Biochemist: The site on KhpA, an RNA-binding protein from Leifsonia xyli subsp. xyli, mixes hydrophobic side chains and a glycine-rich loop with charges of both signs. How does an antibody Fv cover such a surface and make up for the water it displaces?

The target is: MLAPALTHVVKGIVDHPDDVRVVAKSSPRGEVLEVRVNPEDLGRVIGRSGRTAKALRTLVTALADGRRVRVDVVDD

The starting design is: VH: QVQLVQSGAEVKKPGASVKVSCKASGYDSDDEFMHWVRQAPGQGLEWMGRIYLYSGRTKYAPRLQDRVTMTRDTSTSTVYMELSSLRSEDTAVYYCARLDFSDDVYWGQGTTVTVSS VL: DVVMTQSPLSLPVTLGQPASISCKSSQSLQAKSGKLLLNWFQQRPGQSPRRLIYEGSKRDSGVPDRFSGSGSGTDFTLKISRVEAEDVGVYYCMQTKTLPFTFGQGTRLEIK

The predicted pose of the binder on its target:
């Protein structure tokens, strides 16, 4: 549920929507959504002073309905 | 406003390791990369690597990958760069820098590391 | 690695005259979006570097308009329309398209 929603939003932000991958994983601290994008799109996903990444996390928190869910922008 | 303050100068012998710190203040987000760049005396700039402050993930220059380690301590807003197996050619000023994307750029004041026998 | 080649390496200039620095990359620095992933830095004697130009042609905050950047693909130019005494230092181009990020050798600007 959360991973498809975040995928949809991130595809709307980036220049290479077909390279967007969002994978849900479990951790001791709760669920993590790992966001991978084309390296050229990292700046778009993070945004100035991290503002876009913060907005994405706020959106996910709102959709998570009290569950602990983190968003990790993965640059491997 | 962001300030990057680095640890003081170091003198090391060949074969030793050095760990340079970079303390950030004025940050409003951990969704940033911290880069390390060095400059040998009278020489140009060499990018060493970066660490994503949020996750701790690193990318290193291939030339240094076997000898460099970057870490961060989120509780103190401090990033560390450790260079092992020091050689005389590692003598340089080491800078931490925020060089990301569409954001403002900030540099630390530099840390002189001298490797001599 | 992307090789960045600057010319000239030494640039003596008369106060008030223009200066021009060339930077060439071994690969195109144009992103798919059309952005040029090329920056220019100034390092004054004894100081940390300071960014002047990003995305090939955009001046960073607080940079005087006598500095301008231009170029395309693999060929880039930094121009200073009228050199002032405070412009003494070493100028570097840097590419941010692929890791590792790489710098040109530097151009030392001096007042003659």
């Amino acid at each position: 549920m959360l991973a498809p929603a975040l995928t949809h939003v991130v595809k709307g932000i980036v220049d290479h929507p077909d390279d967007v991958r969002v994978v849900a994983k479990s951790s001791p601290r709760g669920e993590v959504l790992e966001v991978r994008v084309n390296p050229e799109d990292l700046g778009r996903v993070i945004g100035r002073s991290g503002r876009t990444a913060k907005a994405l996390r706020t959106l996910v928190t709102a959709l998570a309905d009290g569950r602990r869910v983190r968003v990790d922008v993965v640059d491997d | 406003q962001v300030q990057l303050v680095q640890s003081g100068a170091e003198v090391k012998k060949p074969g030793a390791s050095v760990k340079v710190s970079c303390k950030a203040s004025g940050y409003d987000s951990d969704d940033e990369f911290m880069h390390w760049v060095r400059q040998a005396p009278g020489q140009g700039l060499e990018w060493m690597g970066r660490i994503y402050l949020y996750s701790g993930r690193t990318k290193y220059a291939p030339r240094l990958q076997d000898r460099v380690t970057m870490t961060r301590d989120t509780s103190t807003s401090t990033v560390y760069m450790e260079l092992s197996s020091l050689r005389s050619e590692d003598t340089a000023v080491y800078y931490c820098a925020r060089l990301d994307f569409s954001d403002d750029v900030y540099w630390g004041q530099g840390t002189t590391v001298t490797v001599s026998s | 690695d992307v090789v960045m080649t600057q010319s000239p390496l030494s640039l003596p200039v008369t106060l008030g005259q223009p200066a021009s620095i060339s930077c060439k990359s071994s690969q195109s620095l144009q992103a798919k979006s059309g952005k040029l992933l090329l920056n220019w830095f100034q390092q004054r004697p004894g100081q940390s570097p300071r960014r002047l130009i990003y995305e090939g042609s955009k001046r960073d905050s607080g940079v005087p308009d006598r500095f301008s950047g231009s170029g395309s693909g693999t060929d880039f130019t930094l121009k200073i329309s009228r050199v002032e005494a405070e412009d003494v230092g070493v100028y570097y181009c840097m590419q941010t398209k692929t890791l590792p990020f790489t710098f040109g050798q530097g151009t030392r600007l001096e007042i003659k």

Structural biologist: We can compare mutants, each against the best so far, the working design. All structures and changes in binding are computed, and none is confirmed by measurement. Numbering is sequential along each chain, and antibody residues are marked heavy or light.

Biochemist: Would light Ala31Ser bind less well than the working design?

Structural biologist: No, it is predicted to bind about as well, so alanine stays. In CDR-L1, alanine grazes target Glu40, and serine only brushes that residue and target Asp15.

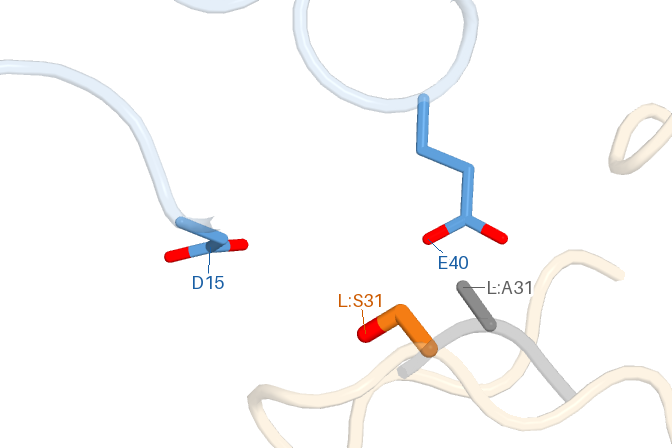
Light Ala31Ser, with the old side chain gray, the new one orange, and target Asp15 and Glu40 blue. In every panel, a dashed line is a polar contact in that particular model; only those that persist from model to model count as bonds in the text.

Biochemist: Can you tell me whether heavy Arg50Lys damages the interface?

Structural biologist: Predicted binding holds. Both residues form a salt bridge from CDR-H2 to target Asp75, which suggests that either positive charge serves. The working design keeps arginine.

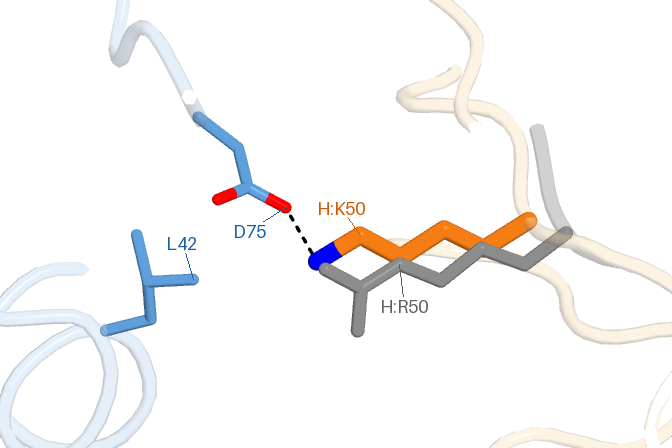
Heavy Arg50Lys with target Leu42 and Asp75.

Biochemist: What's heavy Ser29Phe likely to do to binding?

Structural biologist: Little change is predicted, and serine stays. This CDR-H1 serine skims target Ser49, Gly50 and Lys54, while phenylalanine finds no lasting contact.

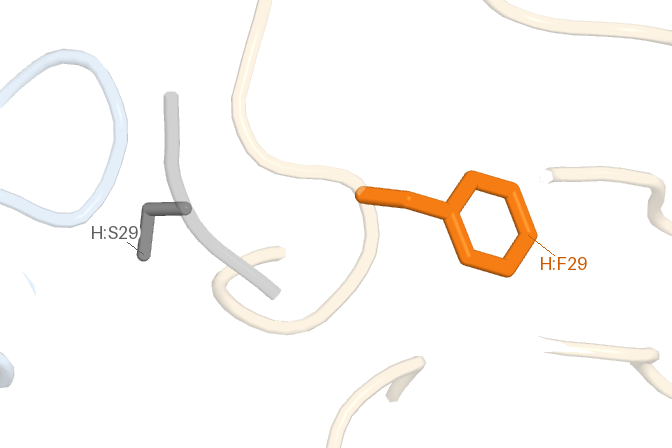
Heavy Ser29Phe, with the old binder laid onto the new pose.

Biochemist: Summarise the consequence of light Lys32Thr.

Structural biologist: Enhanced binding is predicted, and it joins the working design. The CDR-L1 lysine rests against target His16 and makes a backbone hydrogen bond to target Glu40. Threonine keeps that bond, packs against Glu40 and adds hydrogen bonds to both residues. A neutral, polar group seems to suit this spot.

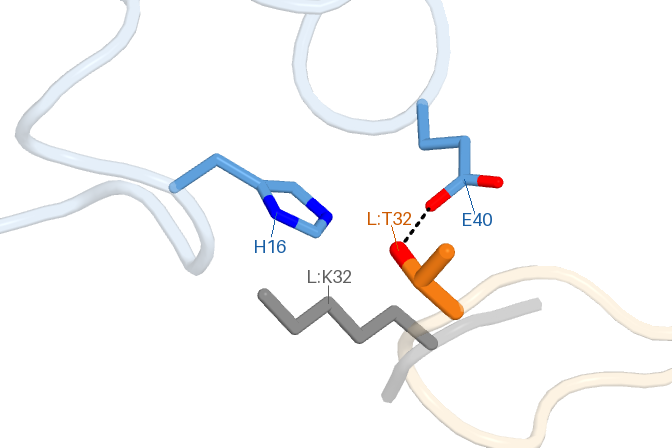
Light Lys32Thr with target His16 and Glu40.

Biochemist: Would heavy Ser29Gln bind less well?

Structural biologist: No, about as well in the model, so it is not adopted. Serine's faint contacts with target Ser49, Gly50 and Lys54 give way to no consistent contact, so they probably contribute little.

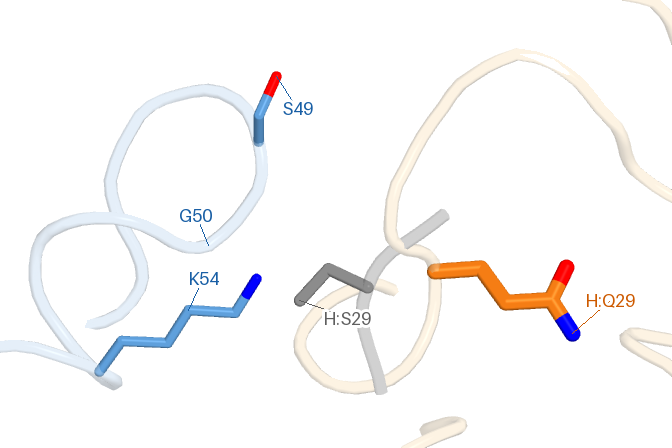
Heavy Ser29Gln with target Ser49, Gly50 and Lys54.

Biochemist: Does heavy Phe33Leu damage the interface?

Structural biologist: Yes, predicted binding suffers greatly, and phenylalanine stays. Its ring, in CDR-H1, lies against target Leu42, Ile46 and Asp75. Leucine may be too small or differently shaped to cover that patch, but the mutant has no reliable modelled arrangement to inspect.

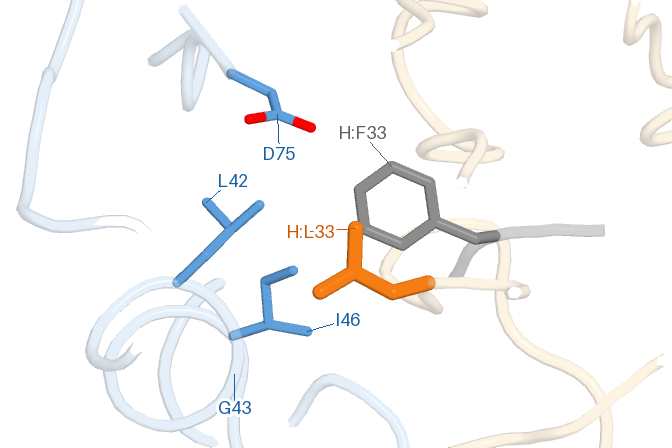
Heavy Phe33Leu with target Leu42, Gly43, Ile46 and Asp75.

Biochemist: What's heavy Tyr54Val likely to do?

Structural biologist: It is expected to diminish binding, so it is dropped. The CDR-H2 tyrosine packs against target Arg57, Val71 and Asp72 and hydrogen-bonds to the Val71 backbone. Valine hardly reaches them and has no hydroxyl, which plausibly explains the loss.

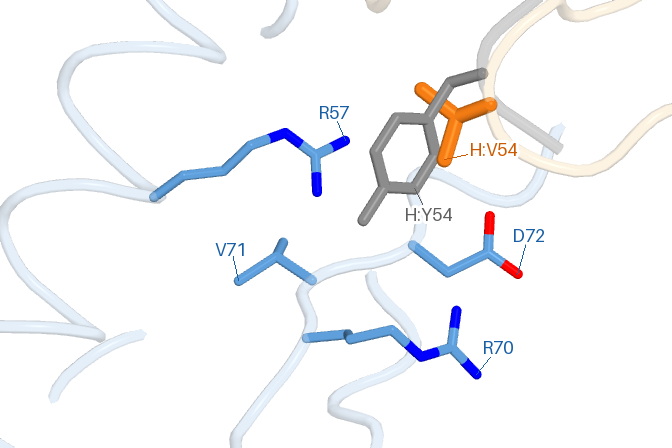
Heavy Tyr54Val with target Arg57, Arg70, Val71 and Asp72.

Biochemist: Sum up the effect of heavy Lys59Tyr.

Structural biologist: Greatly reduced binding is predicted, so lysine remains. It hydrogen-bonds from CDR-H2 to the backbone of target Asp75, and its charge may suit the target's acidic tail. The mutant cannot be placed with confidence, leaving that explanation tentative.

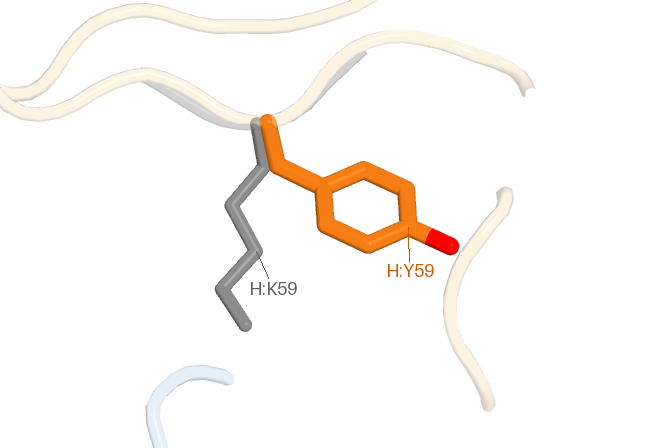
Heavy Lys59Tyr, with the old binder laid onto the new pose.

Biochemist: Would heavy Arg57Ile bind less well than the working design?

Structural biologist: Yes, far less well by prediction, and arginine is retained. This CDR-H2 residue forms salt bridges with target Asp72 and Asp75, hydrogen-bonds to the target's Val73 backbone and lies against its Val74. An isoleucine side chain cannot supply those polar interactions, a likely cause, although no dependable pose emerges.

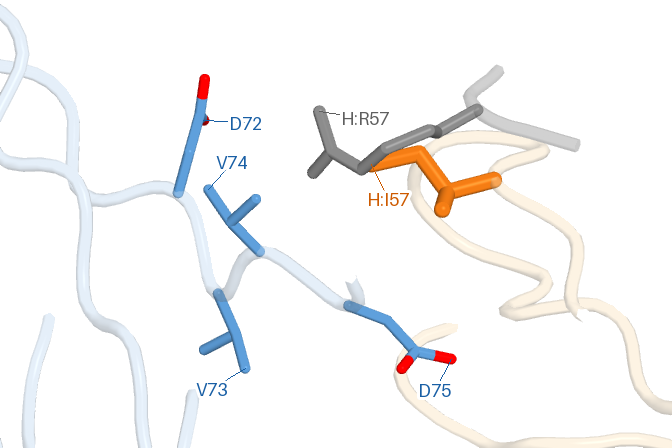
Heavy Arg57Ile with target Asp72, Val73, Val74 and Asp75.

Biochemist: Can you tell me whether heavy Tyr54Glu harms the interface?

Structural biologist: It is predicted to benefit binding, and it is carried forward. Glutamate gives up tyrosine's hydrogen bond to target Val71 but still packs against target Arg57, now with a salt bridge. That pairing, unavailable to valine, apparently outweighs the nearby negative charge of target Asp72.

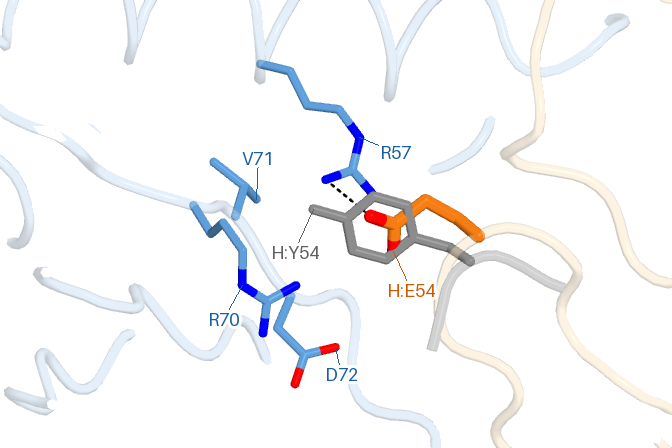
Heavy Tyr54Glu with target Arg57, Arg70, Val71 and Asp72.

Biochemist: What's heavy Glu54Arg likely to do to binding?

Structural biologist: Diminish it, the model says, so glutamate stays. Arginine still lies against target Arg57, but the salt bridge becomes a meeting of two positive charges, which presumably repel.

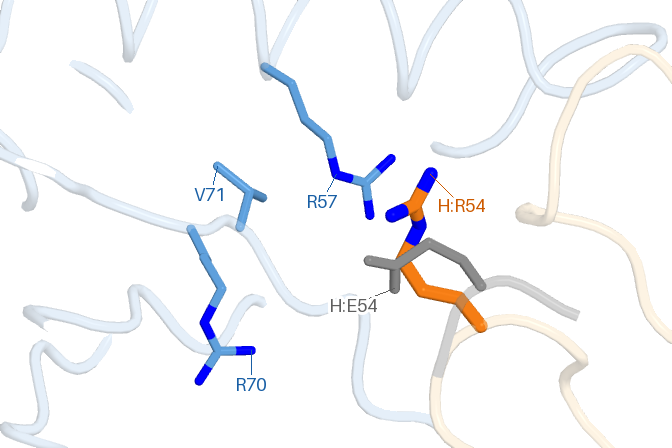
Heavy Glu54Arg with target Arg57, Arg70 and Val71.

Biochemist: Summarise the consequence of heavy Asp103Trp.

Structural biologist: Stronger predicted binding, and the working design takes it. The CDR-H3 aspartate has a salt bridge with target Arg48 and a hydrogen bond to the target's Ser49 backbone. Tryptophan instead spreads across target Gly43, Ile46, Gly47 and Arg48, while heavy Phe101 gains packing against target Leu42, Gly43 and Ile46. Glycines leave the backbone exposed, which probably suits a broad, flat ring.

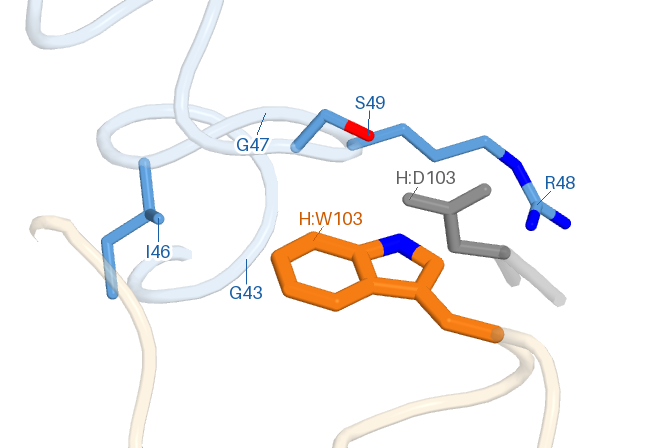
Heavy Asp103Trp with target Gly43, Ile46, Gly47, Arg48 and Ser49.

Biochemist: Would light Thr32Lys bind less well?

Structural biologist: Yes, predicted binding is weaker, so threonine stays. Lysine retains packing and the backbone bond to target Glu40, but loses threonine's other hydrogen bonds to target His16 and Glu40. This agrees with the earlier swap in the opposite direction.

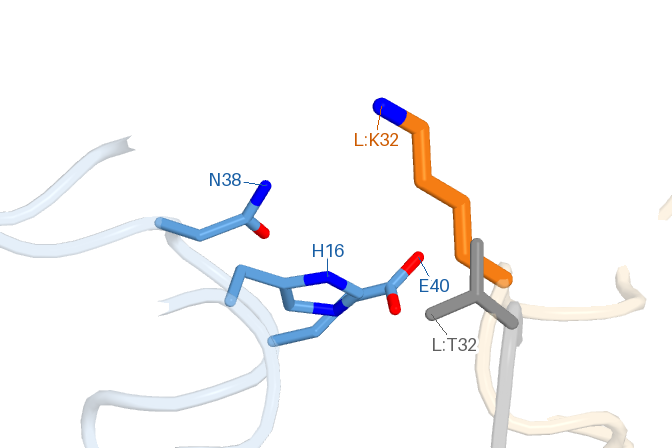
Light Thr32Lys with target His16, Asn38 and Glu40.

Biochemist: Does heavy Glu32Met damage the interface?

Structural biologist: No, a slight benefit is predicted, and methionine is kept. The CDR-H1 glutamate touches target Ser49 and hydrogen-bonds to its backbone, whereas methionine has no persistent partner. The contacts don't explain the gain.

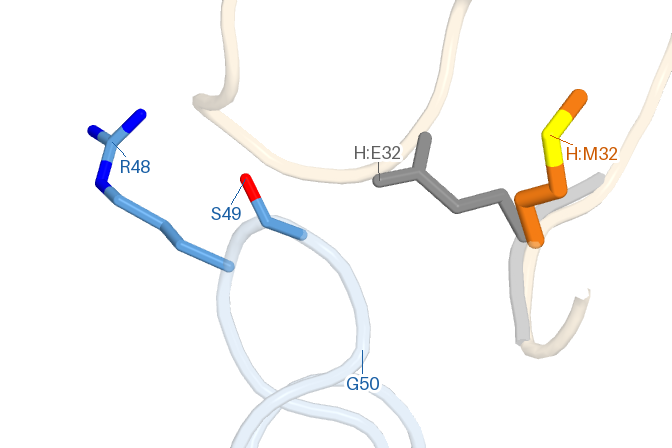
Heavy Glu32Met with target Arg48, Ser49 and Gly50.

Biochemist: What's light Thr32Arg likely to do?

Structural biologist: It slightly diminishes computed binding and is set aside. Arginine keeps the backbone bond to target Glu40 and gains a salt bridge with target Asp19. That seems not quite to repay the loss of threonine's packing and side-chain hydrogen bonds at target His16 and Glu40.

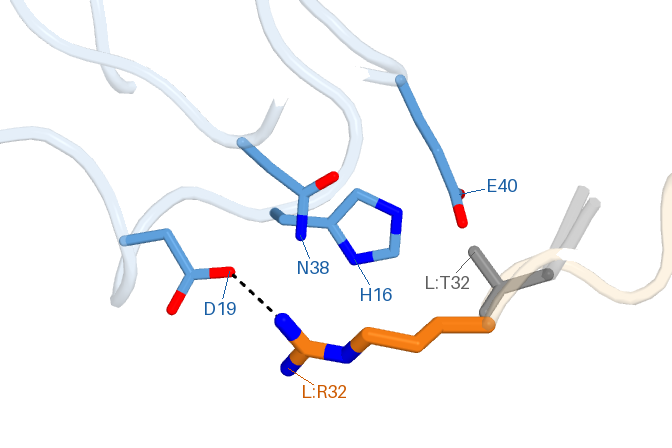
Light Thr32Arg with target His16, Asp19, Asn38 and Glu40.

Biochemist: Sum up the effect of light Thr32Tyr.

Structural biologist: Predicted binding is essentially unaltered, and threonine remains. Tyrosine packs against target His16 and Glu40 and keeps only the backbone hydrogen bond. Threonine's extra bonds therefore look dispensable, and the drawback of lysine and arginine may be their positive charge.

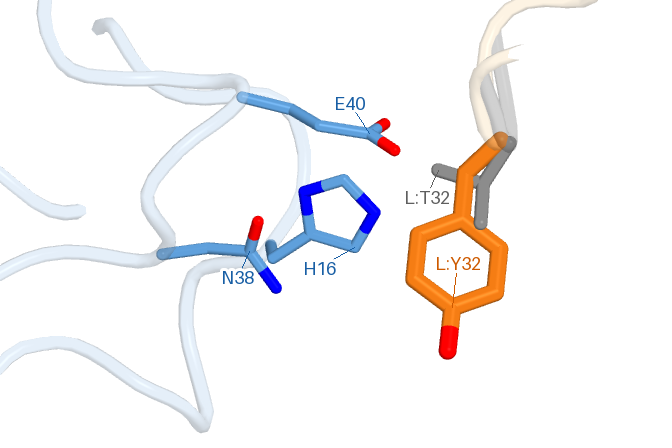
Light Thr32Tyr with target His16, Asn38 and Glu40.

Biochemist: Would heavy Ser29Thr bind less well than the working design?

Structural biologist: No, it is expected to bind about as well, so serine stays. Threonine settles against target Ser49 and Gly50, which serine only grazes, without evident benefit.

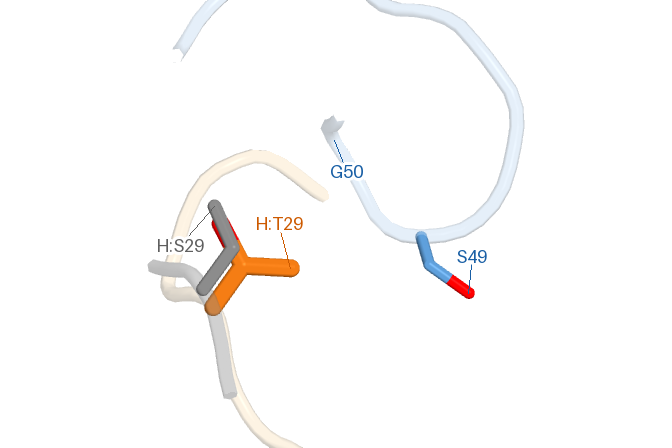
Heavy Ser29Thr with target Ser49 and Gly50.

Biochemist: Can you tell me whether light Ala31His damages the interface?

Structural biologist: Modelled binding holds, and alanine is retained. Both residues rest against target Glu40, and the larger histidine finds no additional partner.

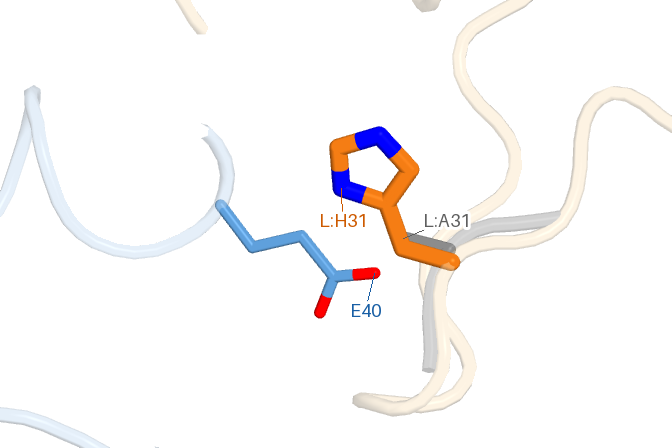
Light Ala31His with target Glu40.

Biochemist: Which design comes out best overall?

Structural biologist: The one carrying heavy Glu32Met + heavy Tyr54Glu + heavy Asp103Trp + light Lys32Thr. It is predicted to bind far better than the start, with a confidently modelled interface.

Its sequence is: VH: QVQLVQSGAEVKKPGASVKVSCKASGYDSDDMFMHWVRQAPGQGLEWMGRIYLESGRTKYAPRLQDRVTMTRDTSTSTVYMELSSLRSEDTAVYYCARLDFSWDVYWGQGTTVTVSS VL: DVVMTQSPLSLPVTLGQPASISCKSSQSLQATSGKLLLNWFQQRPGQSPRRLIYEGSKRDSGVPDRFSGSGSGTDFTLKISRVEAEDVGVYYCMQTKTLPFTFGQGTRLEIK

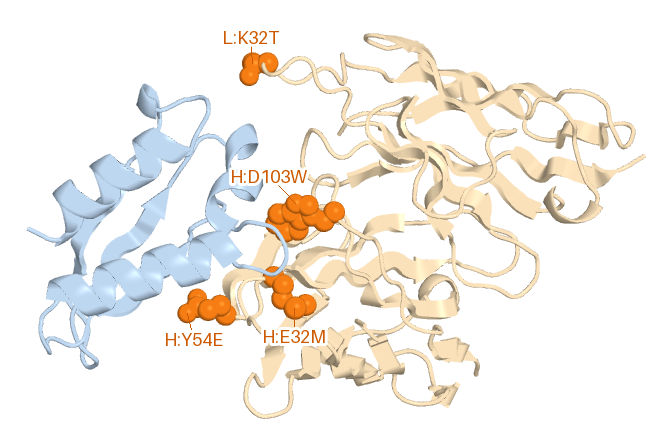
The final complex, with the target pale blue, the binder pale orange and side chains that differ from the start as orange spheres.

Biochemist: So what does this target want from a binder?

Structural biologist: The predictions favor aromatic rings over the target's stretch from Leu42 to Arg48, supplied by heavy Phe33, Phe101 and Trp103. Around these they favor complementary charges. Heavy Arg50, Arg57 and Lys59 face the target's acidic end, from Asp72 to Asp76, with lysine also acceptable at heavy 50. Heavy Asp31 and Glu54 pair with target Arg57, and that glutamate also reaches target Arg70. Light 32 does best with a neutral residue, threonine or tyrosine, against target His16 and Glu40. Heavy 29 and light 31 tolerate every replacement tried, and methionine has a slight, unexplained edge at heavy 32.

The predictions argue most strongly against leucine at heavy 33, isoleucine at heavy 57 and tyrosine at heavy 59. They also disfavor valine or arginine at heavy 54, and a positive side chain at light 32.